Notebook: a nanobody against an XRE family transcriptional regulator

Target, an XRE family transcriptional regulator from Bacilli (possibly one domain of it): MLRITLAAARVNVGMKQEEAAEALSAILGEKVTRQKVAYYEQHPDDTPIKFANAFSKIYNISRDNIFFNCESTLSYTIKNRREVS
Starting nanobody: QVQLVESGGGSVQAGGSLRLSCAASGQISYAYVFGWFRQAPGKEREGVAALAQILGSTYYADSVKGRFTVSLDNAKNTVYLQMNSLKPEDTALYYCAAKHFSRDGFLEPEKYKYWGQGTQVTVSA

Backbone model:
């Protein structure tokens, strides 16, 4: 399955990190800082499901086509498990 | 890359109605704000209406409130501007535009990144 990084997905829709943070804040109804966007781009395996879904929506790309870890997307389906697949 | 193509312009008598369409294609984000702008000869481009789907909100210039309605058909990726009770002062070249979401600048043309070619609306007395 072809996947791209969170940063690449953001760049593909022409967004700066600050713009992504504003859009995420609106969609999630909570404050999201530019620093939090940067954090998930550097630590994609720490990305909560609600953020992964919001990123997918604002970047117009399936969650399955974004790298959120260095393994398969299986770890998203098993929330709270420590697993390398 | 996003492309915007307007249609539906034309000539109408004062008091009439027109509906403009803006077909959007390419990489379209849920975080886009769509705006309608207009420019009359010898005047600066001005904001008419905007739609921020991420907020479920619409915005209008005071001069068109109650007469114009902006809407979005997500299935067709098409933004509409319904213009009722048209006045000669509404005569202008109308543009569709898009920007990434922010909490301000909805009617400020300098905040918009993607632009259509425009469609002419002429309202005769």

XRE family regulators typically bind DNA through a helix-turn-helix domain. The structures and binding outcomes below are all computed, with a model judging each interface; nothing is measured, and whether any of these designs really binds is unknown. Residues are numbered sequentially along each chain shown, not by an antibody scheme.

The site on the target is a mostly helical surface. Its nonpolar part includes V13, M15, A23, A26, I27 and I58, with acidic E19 and E22, basic K57, and the polar N60 around it. In the starting nanobody, CDR1 covers the I27/K57/I58/N60 side: I28 makes a backbone hydrogen bond to N60, the S29 side chain hydrogen-bonds to the backbone of I58, Y30 lies against I27 and K57, and A31 sits on I58. From CDR2, I54 reaches A23, A26 and I27. From CDR3, H100 meets M15 and E19, while F101 covers E22 and A26. This nanobody is the first reference.

1. I28T/Y30M, two CDR1 mutations: predicted affinity is essentially unchanged, and the reference stays. In the reference, I28 bonds to target N60 through its backbone, and T28 keeps that bond. Y30 rests on target I27 and K57, and M30 covers the same pair. Methionine is probably large and nonpolar enough to stand in for tyrosine here.

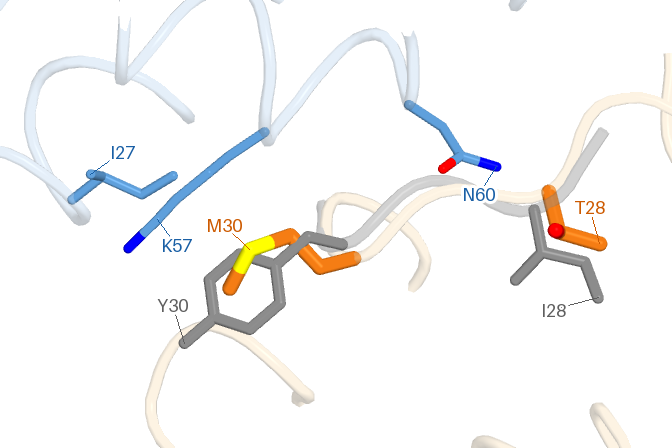
Close-up of I28T/Y30M near target I27, K57 and N60, with old side chains gray, new ones orange and target residues blue. Throughout, dashed lines are the polar contacts of just the one model drawn; the text goes by what most predictions agree on, which may be fewer bonds.

2. Y114R, near the end of CDR3: the mutation is expected neither to help nor to hurt, so the reference is kept. Y114 has no lasting contact with the target, and neither does R114. Elsewhere in CDR3, R103 gains a backbone hydrogen bond to target E22, but the prediction does not shift with it. With no contact at position 114 to lose, a neutral result is unsurprising.

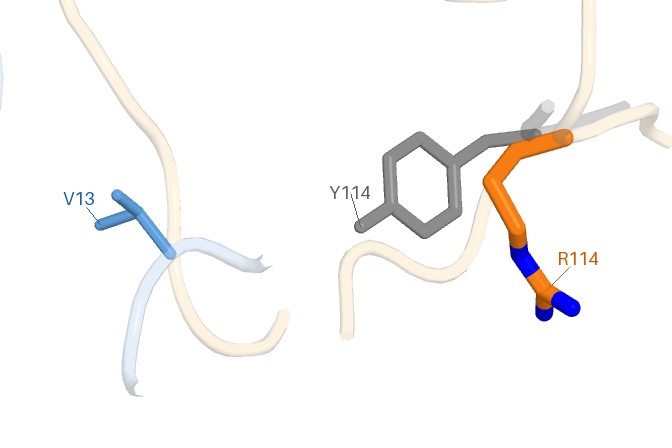
Close-up of Y114R, with target V13 drawn.

3. R103G, in CDR3: the variant is predicted to bind worse, and the reference stands. R103 only grazes target E22, S25 and A26. G103 makes a backbone hydrogen bond to E22, yet that does not rescue the prediction. A likely reason is that glycine removes a long, positively charged side chain from beside an acidic residue.

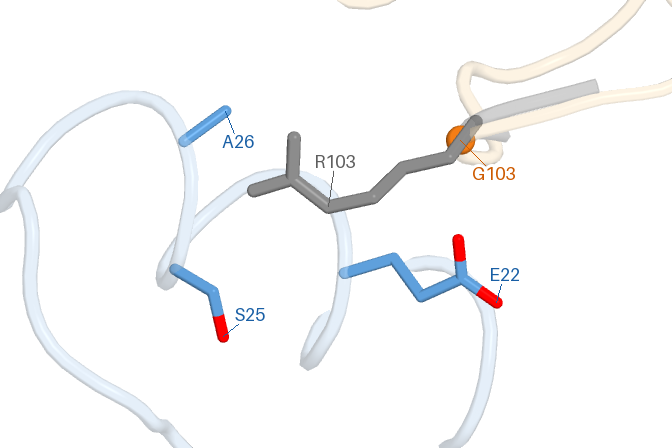
Close-up of R103G beside target E22, S25 and A26.

4. S29N/K113Y, one mutation in CDR1 and one in CDR3: predicted binding is weaker, and neither mutation is carried forward. The S29 side chain hydrogen-bonds to the backbone of target I58, and K113 lightly touches target G14. The model does not settle on a reliable placement for the variant, so its new contacts cannot be read. Asparagine is bulkier than serine and may fit less easily, but the two mutations cannot be separated.

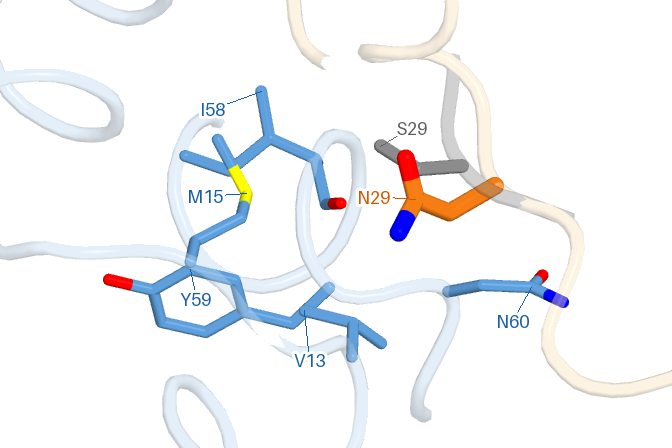
Close-up of S29N among target V13, M15, I58, Y59 and N60.

5. A31E/R103L, in CDR1 and CDR3: together they are predicted to destabilize the complex severely, and the reference remains. A31 is a small residue resting on target I58, while R103 skims E22, S25 and A26. No trustworthy arrangement of the variant emerges. E31 would put a negative charge against a nonpolar isoleucine, a plausible cost, though R103L also removes a positive charge near E22 and the shares are unknown.

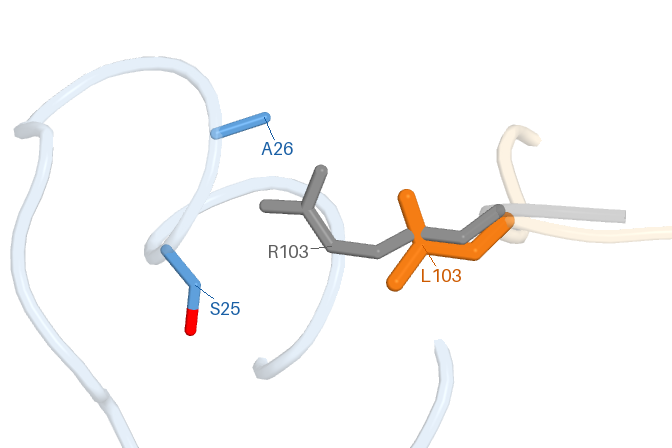
Close-up of R103L, laid onto the earlier design's pose, with target S25 and A26.

6. S29T/H100W, in CDR1 and CDR3: predicted affinity increases, and this pair becomes the new reference. S29 had one side-chain hydrogen bond to the backbone of target I58; T29 keeps it and also lies against V13, I58, Y59 and N60. H100 touched M15 and E19; W100 covers V13, G14, M15 and E19, and its side chain hydrogen-bonds to the backbone of G14. Both mutations add nonpolar surface, which probably suits this patch, but the pair does not show how much each contributes.

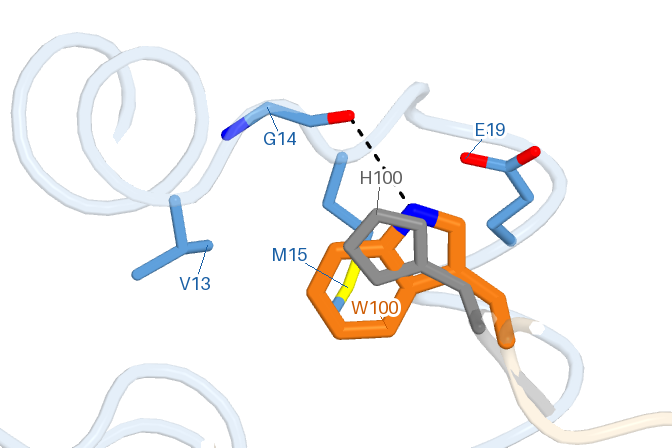
Close-up of H100W against target V13, G14, M15 and E19.

7. I28L, in CDR1: predicted binding holds level, and the reference does not change. I28 bonds to target N60 through its backbone, and L28 does the same. R103 also picks up a backbone hydrogen bond to E22, again without a visible benefit. Because the contact at position 28 comes from the backbone, swapping one nonpolar side chain for another probably matters little.

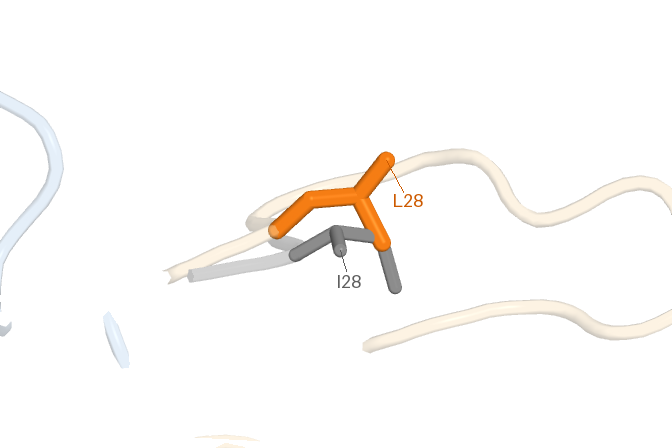
Close-up of I28L, where no target residue is close enough to be drawn.

8. W100G, in CDR3: this single mutation is expected to hurt badly, and W100 stays in the reference. W100 covers target V13, G14, M15 and E19 and hydrogen-bonds to the backbone of G14. G100 has no side chain to do either, and the model no longer places the complex dependably. The loss of that large aromatic surface is the likely cause, and here no second mutation clouds the reading.

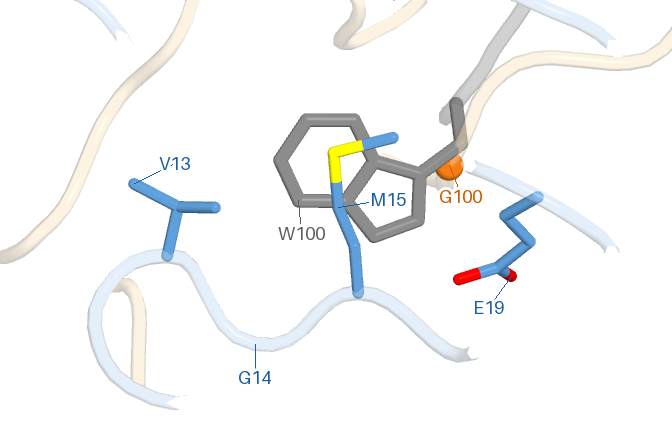
Close-up of W100G at target V13, G14, M15 and E19.

9. Y30G/D104S, in CDR1 and CDR3: the variant is predicted to bind worse, so the reference is retained. Y30 lies across target I27 and K57, whereas G30 keeps only a faint touch on K57. Position 104 has no stable target contact before or after. R103 gains its backbone bond to E22, which does not make up the difference. The missing side chain at position 30 is the likelier culprit, though D104S is not tested alone.

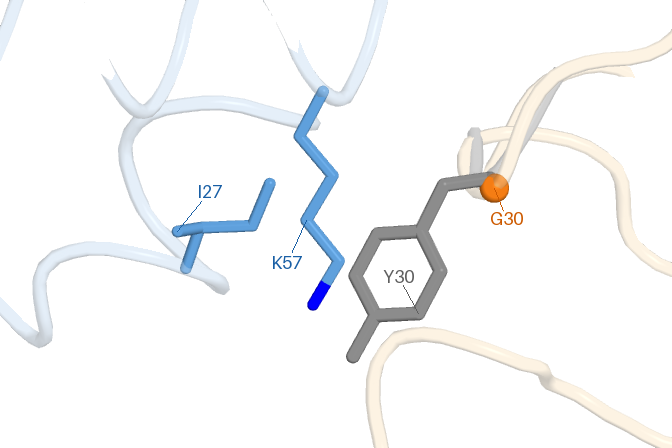
Close-up of Y30G by target I27 and K57.

10. L55G/F101S, in CDR2 and CDR3: predicted affinity decreases sharply, and both mutations are dropped. L55 makes slight contact with target A26, and F101 covers E22 and A26. The variant has no dependable modelled placement. Both changes strip away nonpolar surface facing A26, which probably weakens the fit, but their effects cannot be told apart.

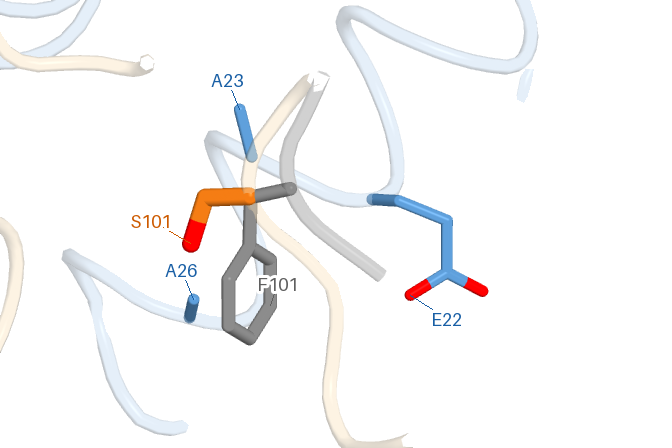
Close-up of F101S near target E22, A23 and A26.

11. Y114S, in CDR3: predicted binding is stronger, and S114 enters the reference. Neither Y114 nor S114 has a steady contact with the target, so the contacts do not explain the gain. Serine is much smaller than tyrosine, and any benefit may come from within the nanobody itself.

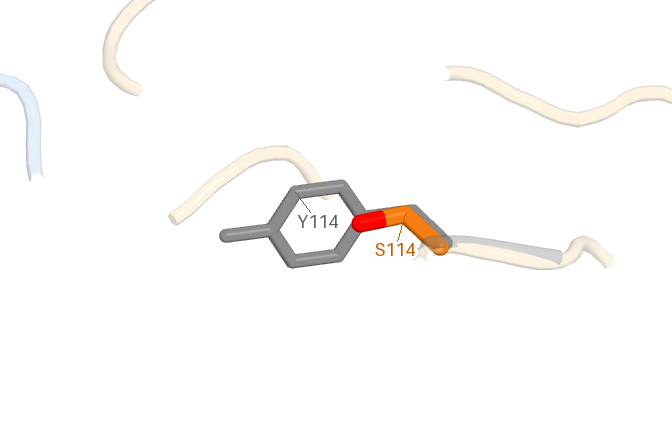
Close-up of Y114S, with no target residue close enough to be drawn.

12. T29E/I54F, in CDR1 and CDR2: the pair is predicted to destabilize the complex by a wide margin, and the reference stays put. T29 touches target V13, I58, Y59 and N60 and hydrogen-bonds to the backbone of I58; I54 fills in against A23, A26 and I27. No believable pose is found for the variant. A charged glutamate beside V13 and I58 is a plausible problem, and phenylalanine may be too bulky for the space isoleucine occupies, but neither is isolated.

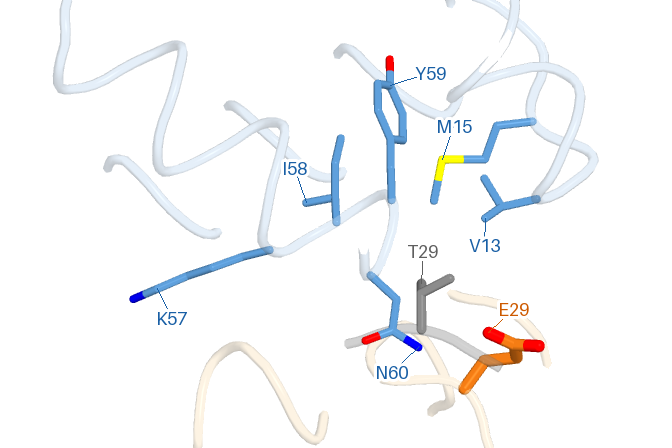
Close-up of T29E among target V13, M15, K57, I58, Y59 and N60.

13. A31G/S102K, in CDR1 and CDR3: predicted binding is much weaker, and the reference is unchanged. A31 sits on target I58, while G31 only brushes M15 and I58. Both S102 and K102 rest against E22. Nearby, Q27 loses its contact with V13. Glycine offers less nonpolar surface than alanine, a modest change that may not account for so large a drop.

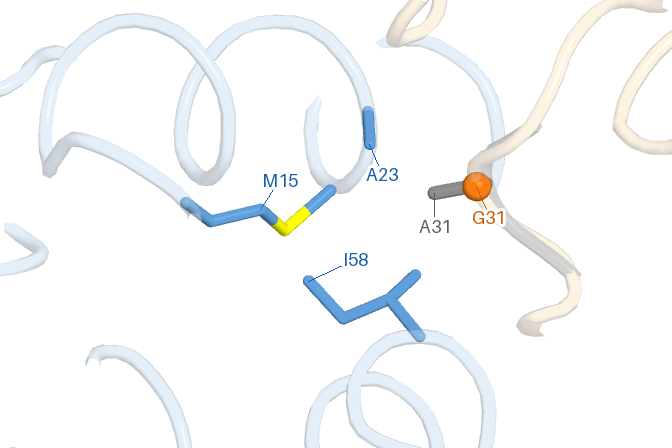
Close-up of A31G by target M15, A23 and I58.

14. I28N/S102N, in CDR1 and CDR3: the variant is predicted to bind far worse, and the reference holds. I28 has its backbone hydrogen bond to target N60; N28 merely touches N60. T29 also loses its contacts with I58 and Y59, while position 102 still rests on E22. The polar asparagine may unsettle this end of CDR1, since the nonpolar or smaller side chains tried at position 28 kept the bond, but S102N came along too.

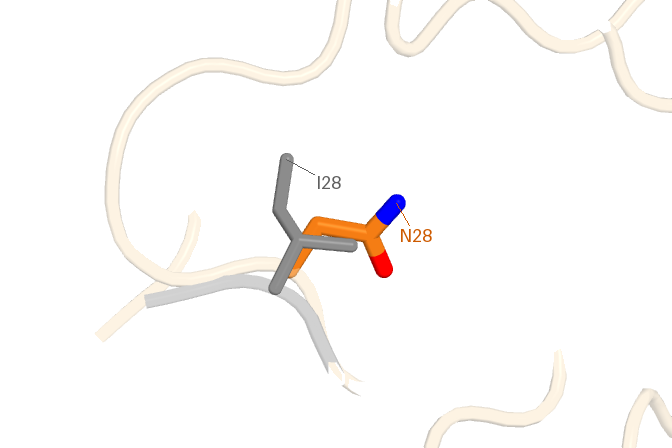
Close-up of I28N, where no target residue is close enough to be drawn.

15. Y30R/F101K, in CDR1 and CDR3: the two mutations are expected to hurt greatly, and the reference is kept. Y30 covers target I27 and K57, and F101 covers E22 and A26. The variant's placement cannot be trusted. R30 would bring positive charge toward the like-charged K57, a probable penalty, while K101 replaces an aromatic ring beside A26; the pair leaves their shares open.

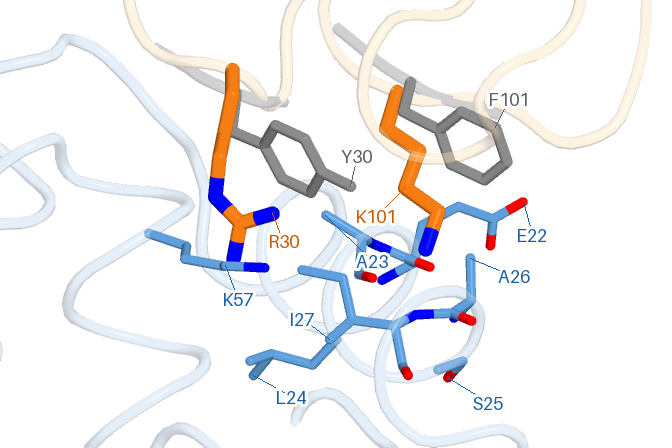
Close-up of Y30R/F101K, laid onto the earlier design's pose, with target E22, A23, L24, S25, A26, I27 and K57.

16. D104T/F106Y, both in CDR3: predicted affinity increases, and the pair joins the reference. None of the four side chains, old or new, has a lasting contact with the target. The contacts therefore give no reason for the gain, nor do they show which mutation matters.

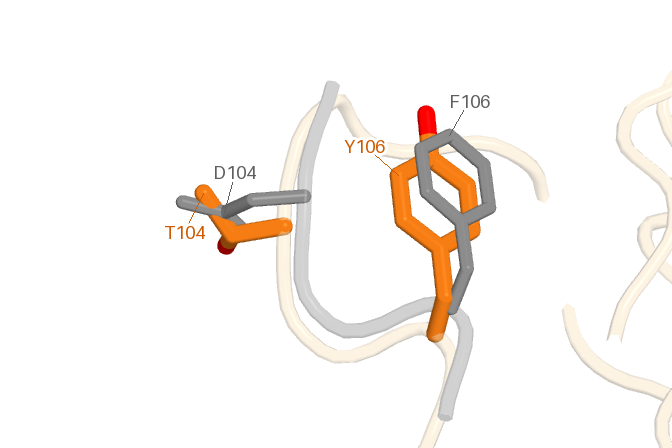
Close-up of D104T/F106Y, with no target residue close enough to be drawn.

The reference after step 16 is the overall best. It carries S29T, H100W, D104T, F106Y and Y114S, and is predicted to bind far better than the starting nanobody.

Final nanobody: QVQLVESGGGSVQAGGSLRLSCAASGQITYAYVFGWFRQAPGKEREGVAALAQILGSTYYADSVKGRFTVSLDNAKNTVYLQMNSLKPEDTALYYCAAKWFSRTGYLEPEKYKSWGQGTQVTVSA

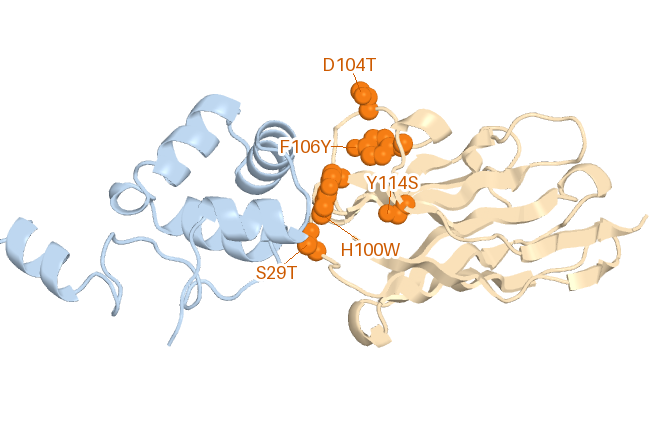
The whole final complex, target pale blue and nanobody pale orange, with the side chains that differ from the start as orange spheres.

What the predictions favor for this target is a mostly nonpolar binder surface with well-placed polar contacts. Position 100 has the clearest lesson: a large aromatic, tryptophan, covers V13, G14, M15 and E19, and glycine there alone is very costly. Position 29 appears to want a small side chain that can hydrogen-bond to the backbone of I58, with threonine adding contacts; asparagine and glutamate appear only in weaker pairs. Position 30 needs bulk over I27 and K57: tyrosine or methionine serves, while glycine and arginine come with losses. Position 28 tolerates isoleucine, threonine or leucine, as its bond to N60 is through the backbone; asparagine is doubtful.

Alanine at 31, isoleucine at 54 and phenylalanine at 101 are best kept against I58, the A23/A26/I27 patch and E22/A26, though every change there was tested with a partner. Near the acidic E19 and E22, positive charge looks useful: R103 is worth keeping over glycine, and in the final model K113 forms a salt bridge with E19. An added backbone bond from position 103 to E22 is no guarantee of a better prediction. Avoid acidic residues against the nonpolar patch and glycine where a side chain provides cover. Finally, positions 104, 106 and 114 show that mutations without target contact can still shift the prediction, for reasons the contacts leave open.